Biochemist: The target is a bacterial RelE/ParE family toxin from a type II toxin-antitoxin system: MSLPVRTTRESDEQIRQIDDWWRTNRPTAPDLFLHELTTAFEIIGDAPYIGRAYRRSPIPATRRFLLAACRYHVYYVPQTSDVIVLAVWHARRGAGPPLRVS

The starting binder is a nanobody: EVQLVESGGGVVQPGGSLRLSCAASGSIRSITAMAWYRQAPGKQRELVALITKPGATISADSVKGRFTISRVNAKDTVYLQMNSLRPEDTALYYCYMFSRDRKGRNAYWGQGTLVTVSS

In silico complex, binder last:
């Protein structure tokens, strides 16, 4: 019994930009980002609370899941009937993703 | 070795529709994602749409509301319904499938099908 995983316009564009960058700049492992991302979506759908609470978010209940090899975080919110992915952001970017309350 | 075969490309007028399809030449175990990429002349290949095993779909902002990715359950087949086509959609469209097995990554690419949108 897993929840469907949905993305936002913003996280879609972040995912596309990272995939393009990774394929261009890491040609020896061009699929690594997409592999880790799609695996993470399965995990988050199956266990929505597995990620760490991300308290710096202005959006309540935001959680963060690490893509260990490519070093991106998936930022998401578990809801009653689904999981919403808000952002995908490199772990070494100090400011964090631009998460906003409506 | 498994190959992906695209079909459905062609020449169409602006505002028209095409449906791309892609099938594997054999069975691919444990497909976790299917996608369409495109490459216009002089540009880099870009992700157009992706569908994942738990049902998430991802698409380029430029195609939202016009293109729909879908898959047939229990088959190694992915579709891209392309409506309201524009000249900027002209590109070579590539099918992509990713599977996970115990020995590593298995990424599969088609050879591409050409879509030309012109009057």
């Amino acid at each position: 019994m897993s929840l469907p995983v949905r993305t936002t316009r913003e996280s879609d564009e972040q995912i596309r930009q990272i995939d393009d960058w990774w394929r261009t700049n890491r040609p020896t492992a061009p699929d690594l980002f997409l592999h880790e991302l799609t695996t993470a979506f399965e995990i988050i759908g199956d266990a929505p609370y597995i990620g760490r609470a991300y308290r710096r978010s202005p959006i309540p209940a935001t959680r963060r899941f690490l893509l260990a090899a490519c070093r991106y975080h998936v930022y998401y919110v578990p809801q009653t009937s689904d999981v919403i992915v808000l952002a995908v952001w490199h772990a070494r970017r100090g400011a964090g993703p631009p998460l906003r309350v409506s | 070795e498994v190959q992906l075969v695209e079909s459905g490309g062609g020449v169409v007028q602006p505002g028209g529709s095409l449906r791309l399809s892609c099938a594997a030449s054999g069975s691919i175990r444990s497909i976790t994602a299917m996608a369409w990429y495109r490459q216009a002349p002089g540009k880099q290949r870009e992700l157009v749409a992706l569908i994942t095993k738990p049902g998430a779909t991802i698409s380029a902002d430029s195609v939202k509301g016009r293109f729909t990715i879908s898959r047939v359950n229990a088959k190694d087949t992915v579709y891209l319904q392309m409506n309201s086509l524009r000249p900027e959609d002209t590109a070579l469209y590539y099918c992509y499938m990713f599977s996970r097995d115990r020995k590593g990554r298995n990424a599969y690419w088609g050879q591409g099908t050409l879509v030309t949108v012109s009057s």

How does it sit?

Structural biologist: All structures and binding outcomes here are computed, not measured. Numbering runs sequentially along each chain.

The nanobody covers a mostly helical surface. In its framework, Tyr37 hydrogen-bonds to target Asp19 and Arg23, while Glu46, Asp61 and Lys64 form salt bridges with target Arg16, Arg9 and Asp12, respectively. CDR2 makes backbone hydrogen bonds to target Thr7 and Asp12 and rests against Val5, Ile15, Leu34 and Phe41. CDR3 follows the target helix from Asp31 to Glu42.

Biochemist: What happens with binder Ile58 to Val and Ser59 to Ala?

Structural biologist: The mutant is predicted to bind far worse. Ile58 originally touches target Asp12 and Ile15, and Ser59 has a backbone hydrogen bond with Asp12. Smaller side chains may loosen that patch, but the mutant cannot be placed reliably.

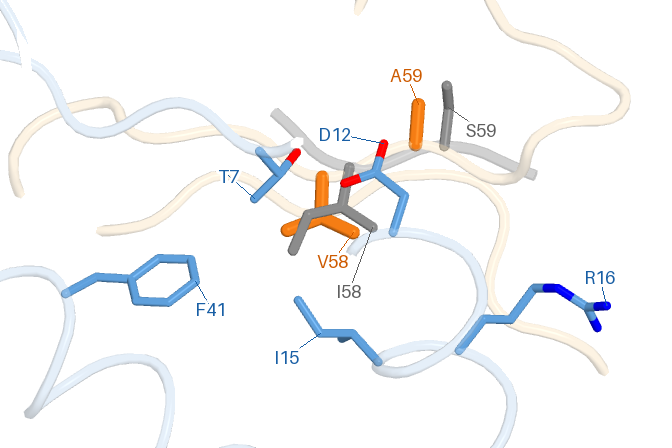
Ile58 to Val and Ser59 to Ala near target Asp12 and Ile15, with old side chains gray, new ones orange and target residues blue. Each close-up shows one of several predicted models, with close polar atoms joined by dashes; the text follows the consensus of the predictions, so the two can differ.

Biochemist: And Ile58 to Phe with Ser59 to Gly?

Structural biologist: Predicted binding is far worse, with no dependable geometry. A ring might crowd target Asp12 and Ile15, while glycine could make the hydrogen-bonded backbone too flexible.

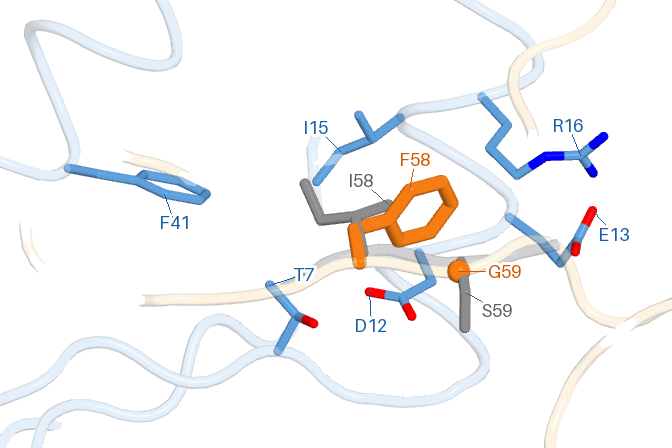
Ile58 to Phe and Ser59 to Gly, overlaid on the earlier pose near target Asp12 and Ile15.

Biochemist: What about Ala56 to Phe?

Structural biologist: It is predicted to bind far worse. Alanine's methyl sits against target Val5 and Phe41. The new contacts are uncertain, but this hydrophobic spot probably lacks room for a ring.

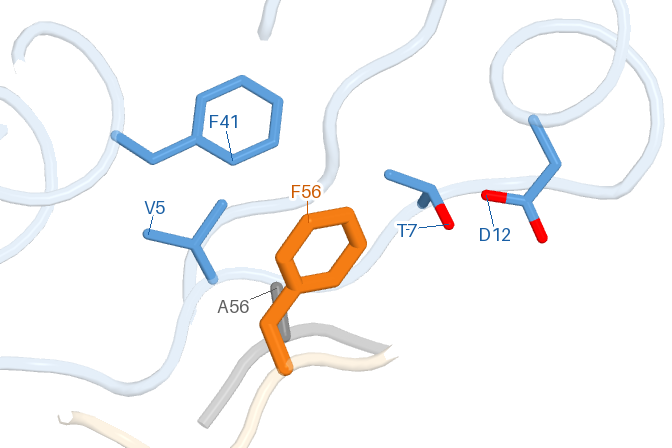
Ala56 to Phe near target Val5 and Phe41.

Biochemist: Lys53 to His, Ile58 to Val and Tyr96 to Leu?

Structural biologist: Together they are predicted to bind far worse, and placement is unresolved. Lys53 normally pairs with target Glu42, and Tyr96 hydrogen-bonds to target Arg23 and Asp31. Leucine's side chain cannot do that, though any of the substitutions could be responsible.

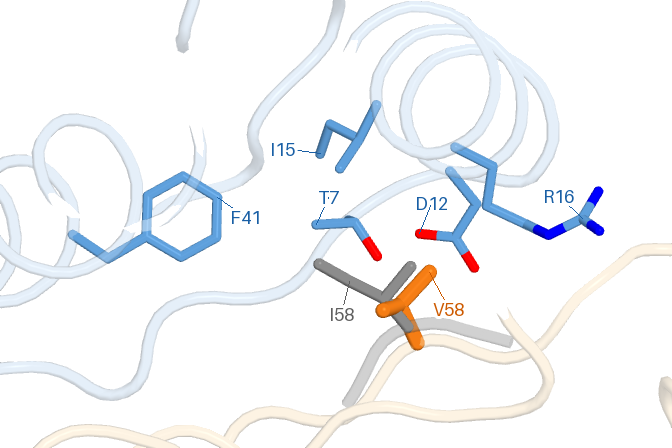
Ile58 to Val, overlaid on the earlier pose near target Asp12 and Ile15.

Biochemist: How do Leu50 to Thr, Pro54 to Asp and Ile58 to Phe fare?

Structural biologist: Far worse in predicted binding, with no trustworthy arrangement. Threonine may weaken Leu50's hydrophobic contact with target Leu34, and aspartate brings negative charge where Pro54 meets target Phe41 and Glu42.

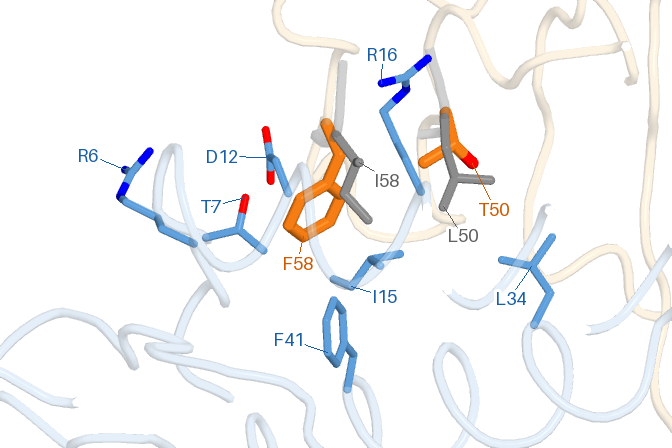
Ile58 to Phe and Leu50 to Thr, overlaid on the earlier pose near target Ile15 and Leu34.

Biochemist: Lys53 to Trp with Tyr96 to Arg?

Structural biologist: This pair is predicted to bind far worse. Its contacts are unclear, but tryptophan cannot keep the salt bridge to target Glu42, and arginine could repel target Arg23.

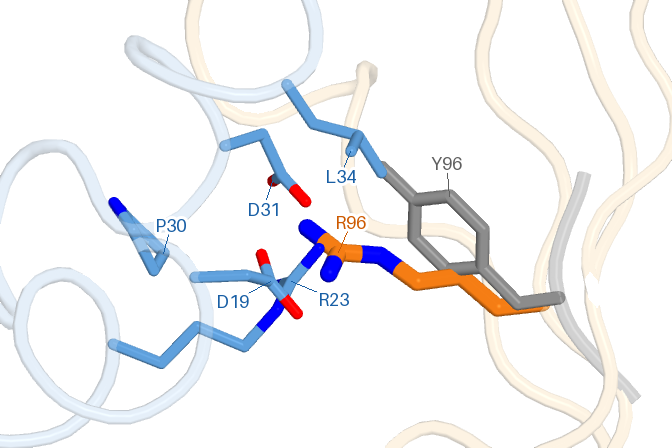
Tyr96 to Arg, overlaid on the earlier pose near target Arg23 and Asp31.

Biochemist: What of Thr57 to Pro, Arg100 to His and Arg105 to Gly?

Structural biologist: The prediction is far worse binding, without a settled position. Proline could disrupt the backbone hydrogen bond to target Thr7, and histidine probably forfeits Arg100's salt bridge to target Glu42. Arg105 only grazes the target to begin with.

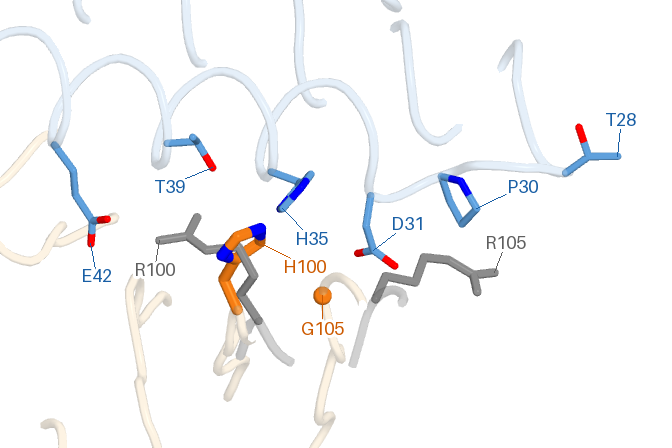
Arg100 to His and Arg105 to Gly near target Asp31, His35 and Glu42.

Biochemist: And Ala33 to Lys, in CDR1?

Structural biologist: That mutant is predicted to bind far worse. Alanine lies against target Thr38, where a long, charged side chain may not fit, although lysine's own contacts are undetermined.

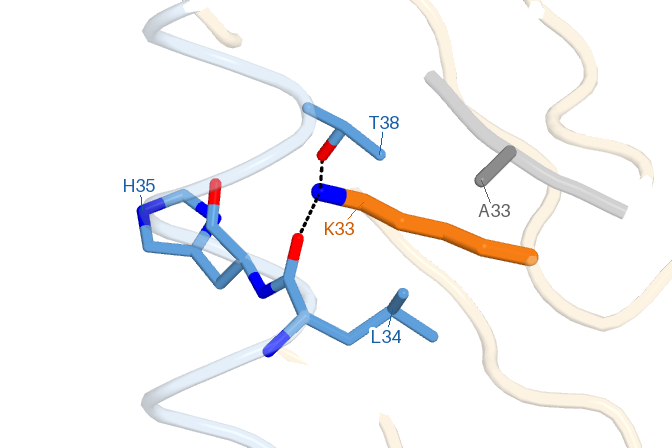
Ala33 to Lys near target Leu34, His35 and Thr38.

Biochemist: What does Ile58 to Phe do alone?

Structural biologist: It makes predicted binding far worse and leaves the docking uncertain. The surface at target Asp12 and Ile15 seems to suit isoleucine's shape, and this substitution could account for the earlier mutants containing it.

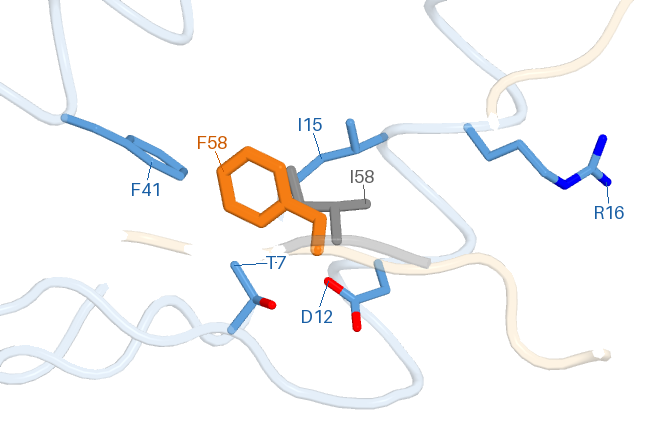
Ile58 to Phe near target Asp12, Ile15 and Phe41.

Biochemist: Pro54 to Tyr, Tyr96 to Asp and Arg100 to Trp?

Structural biologist: These are predicted to bind far worse, with no reliable complex to inspect. Aspartate might repel target Asp31, tryptophan cannot form a salt bridge with target Glu42, and tyrosine may crowd target Phe41.

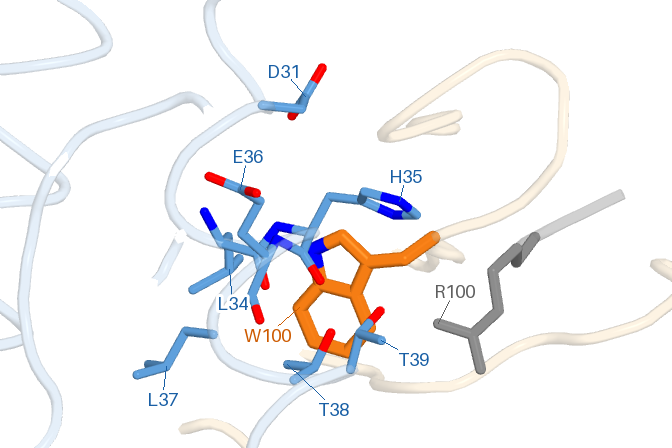
Arg100 to Trp, overlaid on the earlier pose near target His35 and Thr39.

Biochemist: How about Thr57 to Ile?

Structural biologist: It is predicted to bind better, replacing the starting design as the running best. The backbone hydrogen bond to target Thr7 persists, while binder Ile58, Asp61 and Tyr96 gain packing against target Thr7, Glu13 and Arg23, respectively. The benefit therefore looks indirect, perhaps from a steadier strand.

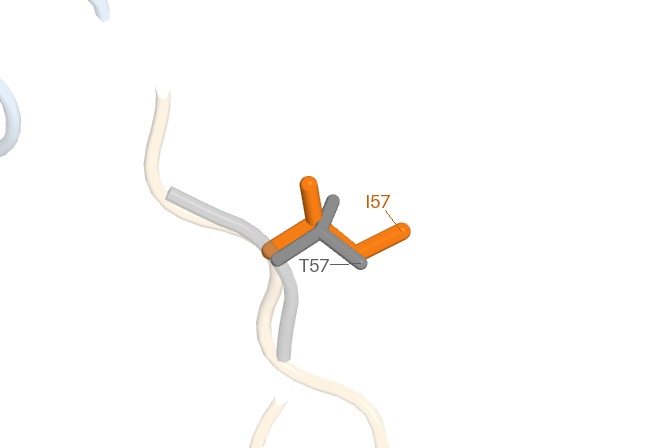
Thr57 to Ile, with no target residue close enough to draw.

Biochemist: On that background, Pro54 to Val, Ile58 to Met and Ser59 to Asp?

Structural biologist: Binding is predicted to be far worse. Valine keeps proline's contacts, but methionine loses target Thr7, and Asp59 sits near target Asp12, suggesting charge repulsion. Binder Leu47 also loses its backbone hydrogen bond to target Arg16.

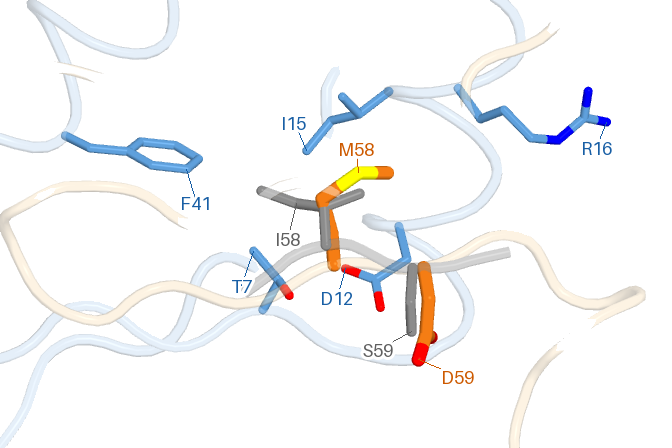
Ile58 to Met and Ser59 to Asp near target Thr7, Asp12 and Ile15.

Biochemist: And Pro54 to Phe?

Structural biologist: The mutant is predicted to bind far worse. In the running best, proline touches target Val5, Phe41 and Glu42; phenylalanine keeps only Glu42, and binder Ile58 loses target Thr7. The ring is probably too bulky to settle there.

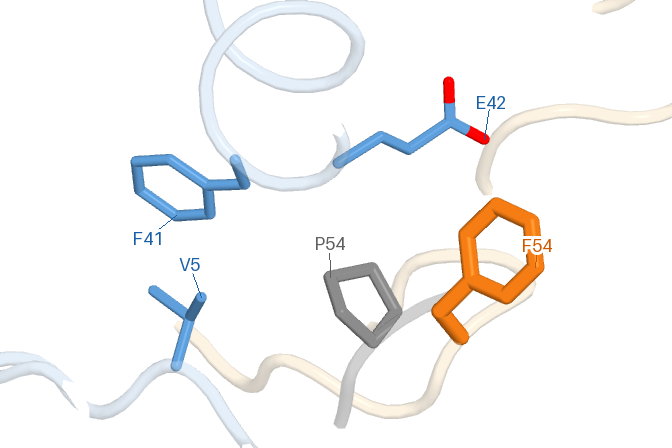
Pro54 to Phe near target Val5, Phe41 and Glu42.

Biochemist: Leu50 to Ile with Ser59 to Thr?

Structural biologist: Predicted binding is far worse. Ile50 still meets target Leu34, but Thr59 loses the backbone hydrogen bond to target Asp12. Binder Leu47 loses its bond to target Arg16, and Asp61 its packing against target Arg9 and Glu13. Although binder Arg100 gains contact with target Thr39, the added branching near the backbone may displace the framework.

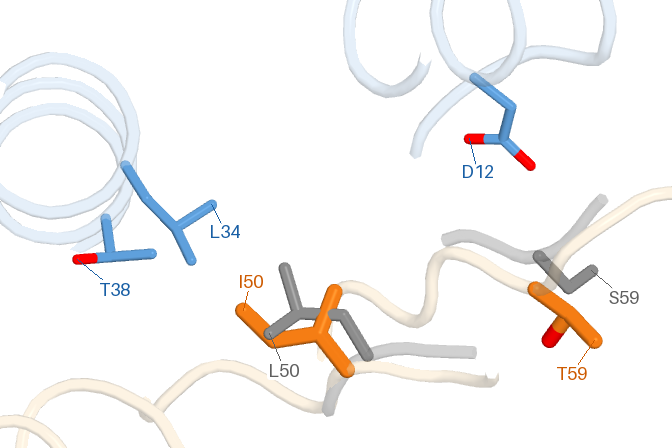
Ser59 to Thr and Leu50 to Ile near target Asp12 and Leu34.

Biochemist: What about Thr52 to Met and Gly55 to Trp?

Structural biologist: They are predicted to bind better, and both join Ile57 in the running best. Threonine only brushes target Thr38 and Phe41, whereas the longer methionine nestles against both. Trp55 makes no consistent target contact, and binder Ala56 loses target Val5. Methionine's packing is a plausible explanation, but neither substitution is tested alone.

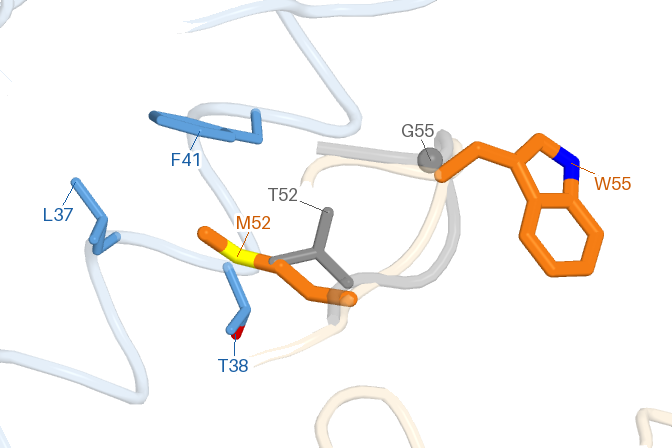
Thr52 to Met and Gly55 to Trp, with target Leu37, Thr38 and Phe41.

Biochemist: Pro54 to Ile, Phe98 to Met and Arg105 to Ile?

Structural biologist: This mutant is predicted to bind better and becomes the running best. Ile54 retains proline's contacts. Met98 keeps target His35 and trades Asp31 for Leu34 and Thr38. Ile105 reaches target Leu32 and His35, where arginine has no stable contact, and binder Arg100 gains a hydrogen bond to target Thr39. Broader hydrophobic coverage of the helix may explain the combined gain.

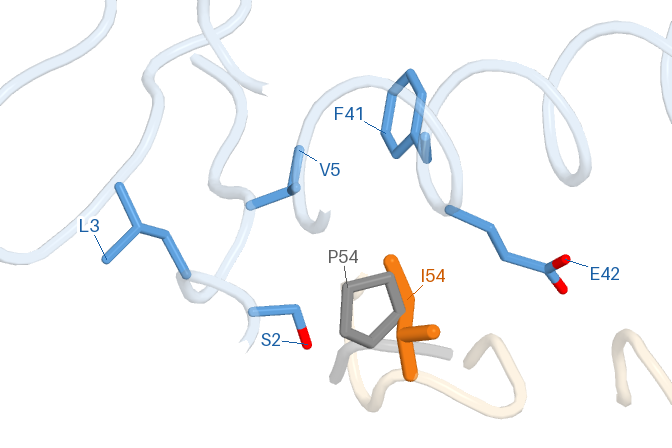
Pro54 to Ile near target Val5, Phe41 and Glu42.

Biochemist: And Arg100 to Phe?

Structural biologist: It is predicted to bind about the same, so the running best keeps arginine. Phenylalanine still touches target His35 but loses the hydrogen bond to Thr39 and the salt bridge to Glu42. The contacts don't explain why that costs so little.

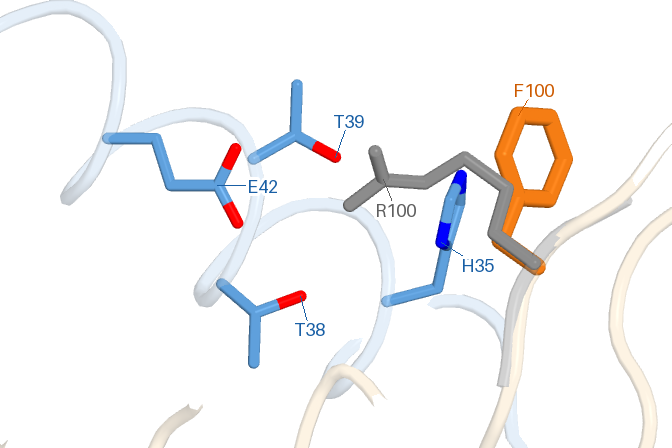
Arg100 to Phe near target His35, Thr39 and Glu42.

Biochemist: Leu50 to Met, Met52 to Tyr and Ser59 to Lys?

Structural biologist: That combination is predicted to bind far worse, and its orientation is uncertain. Tyrosine may overfill Met52's space against target Leu37, Thr38 and Phe41, while the other substitutions could disturb contacts with target Leu34 and Asp12.

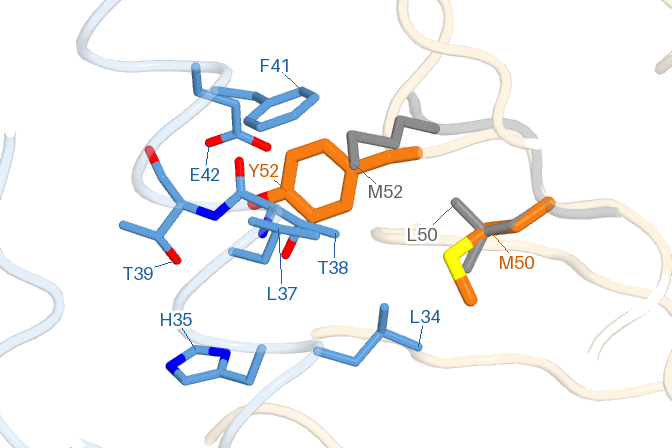
Met52 to Tyr and Leu50 to Met, overlaid on the earlier pose near target Leu34, Thr38 and Phe41.

Biochemist: Which design is best overall?

Structural biologist: The one carrying Thr52 to Met, Pro54 to Ile, Gly55 to Trp, Thr57 to Ile, Phe98 to Met and Arg105 to Ile. It has a confidently modelled interface and is predicted to bind far better than the start: EVQLVESGGGVVQPGGSLRLSCAASGSIRSITAMAWYRQAPGKQRELVALIMKIWAIISADSVKGRFTISRVNAKDTVYLQMNSLRPEDTALYYCYMMSRDRKGINAYWGQGTLVTVSS

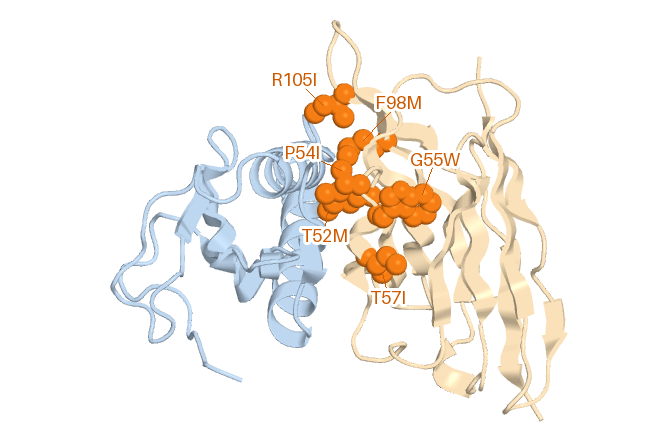
The whole final complex, with the target pale blue, the binder pale orange and side chains that differ from the start as orange spheres.

Biochemist: So what does this target want from a binder?

Structural biologist: The predictions favor a polar network beside aliphatic packing. On the binder, that means keeping Tyr37 and Tyr96 around target Arg23, the charges of Glu46, Asp61 and Lys64, and the backbone hydrogen bonds at 47, 57 and 59, though most of these are never tested alone.

They favor isoleucine at 57 and 58 and, within combinations, methionine at 52 and 98 and isoleucine at 54 and 105, along the target helix from Leu32 to Glu42. Binder position 100 accepts arginine or phenylalanine. Keep alanine at 33 and 56, and avoid lysine at 33 or phenylalanine at 54, 56 and 58. Leu50, Ser59 and Tyr96 look best retained too: every mutant replacing them is predicted to bind far worse, although each also carries other substitutions.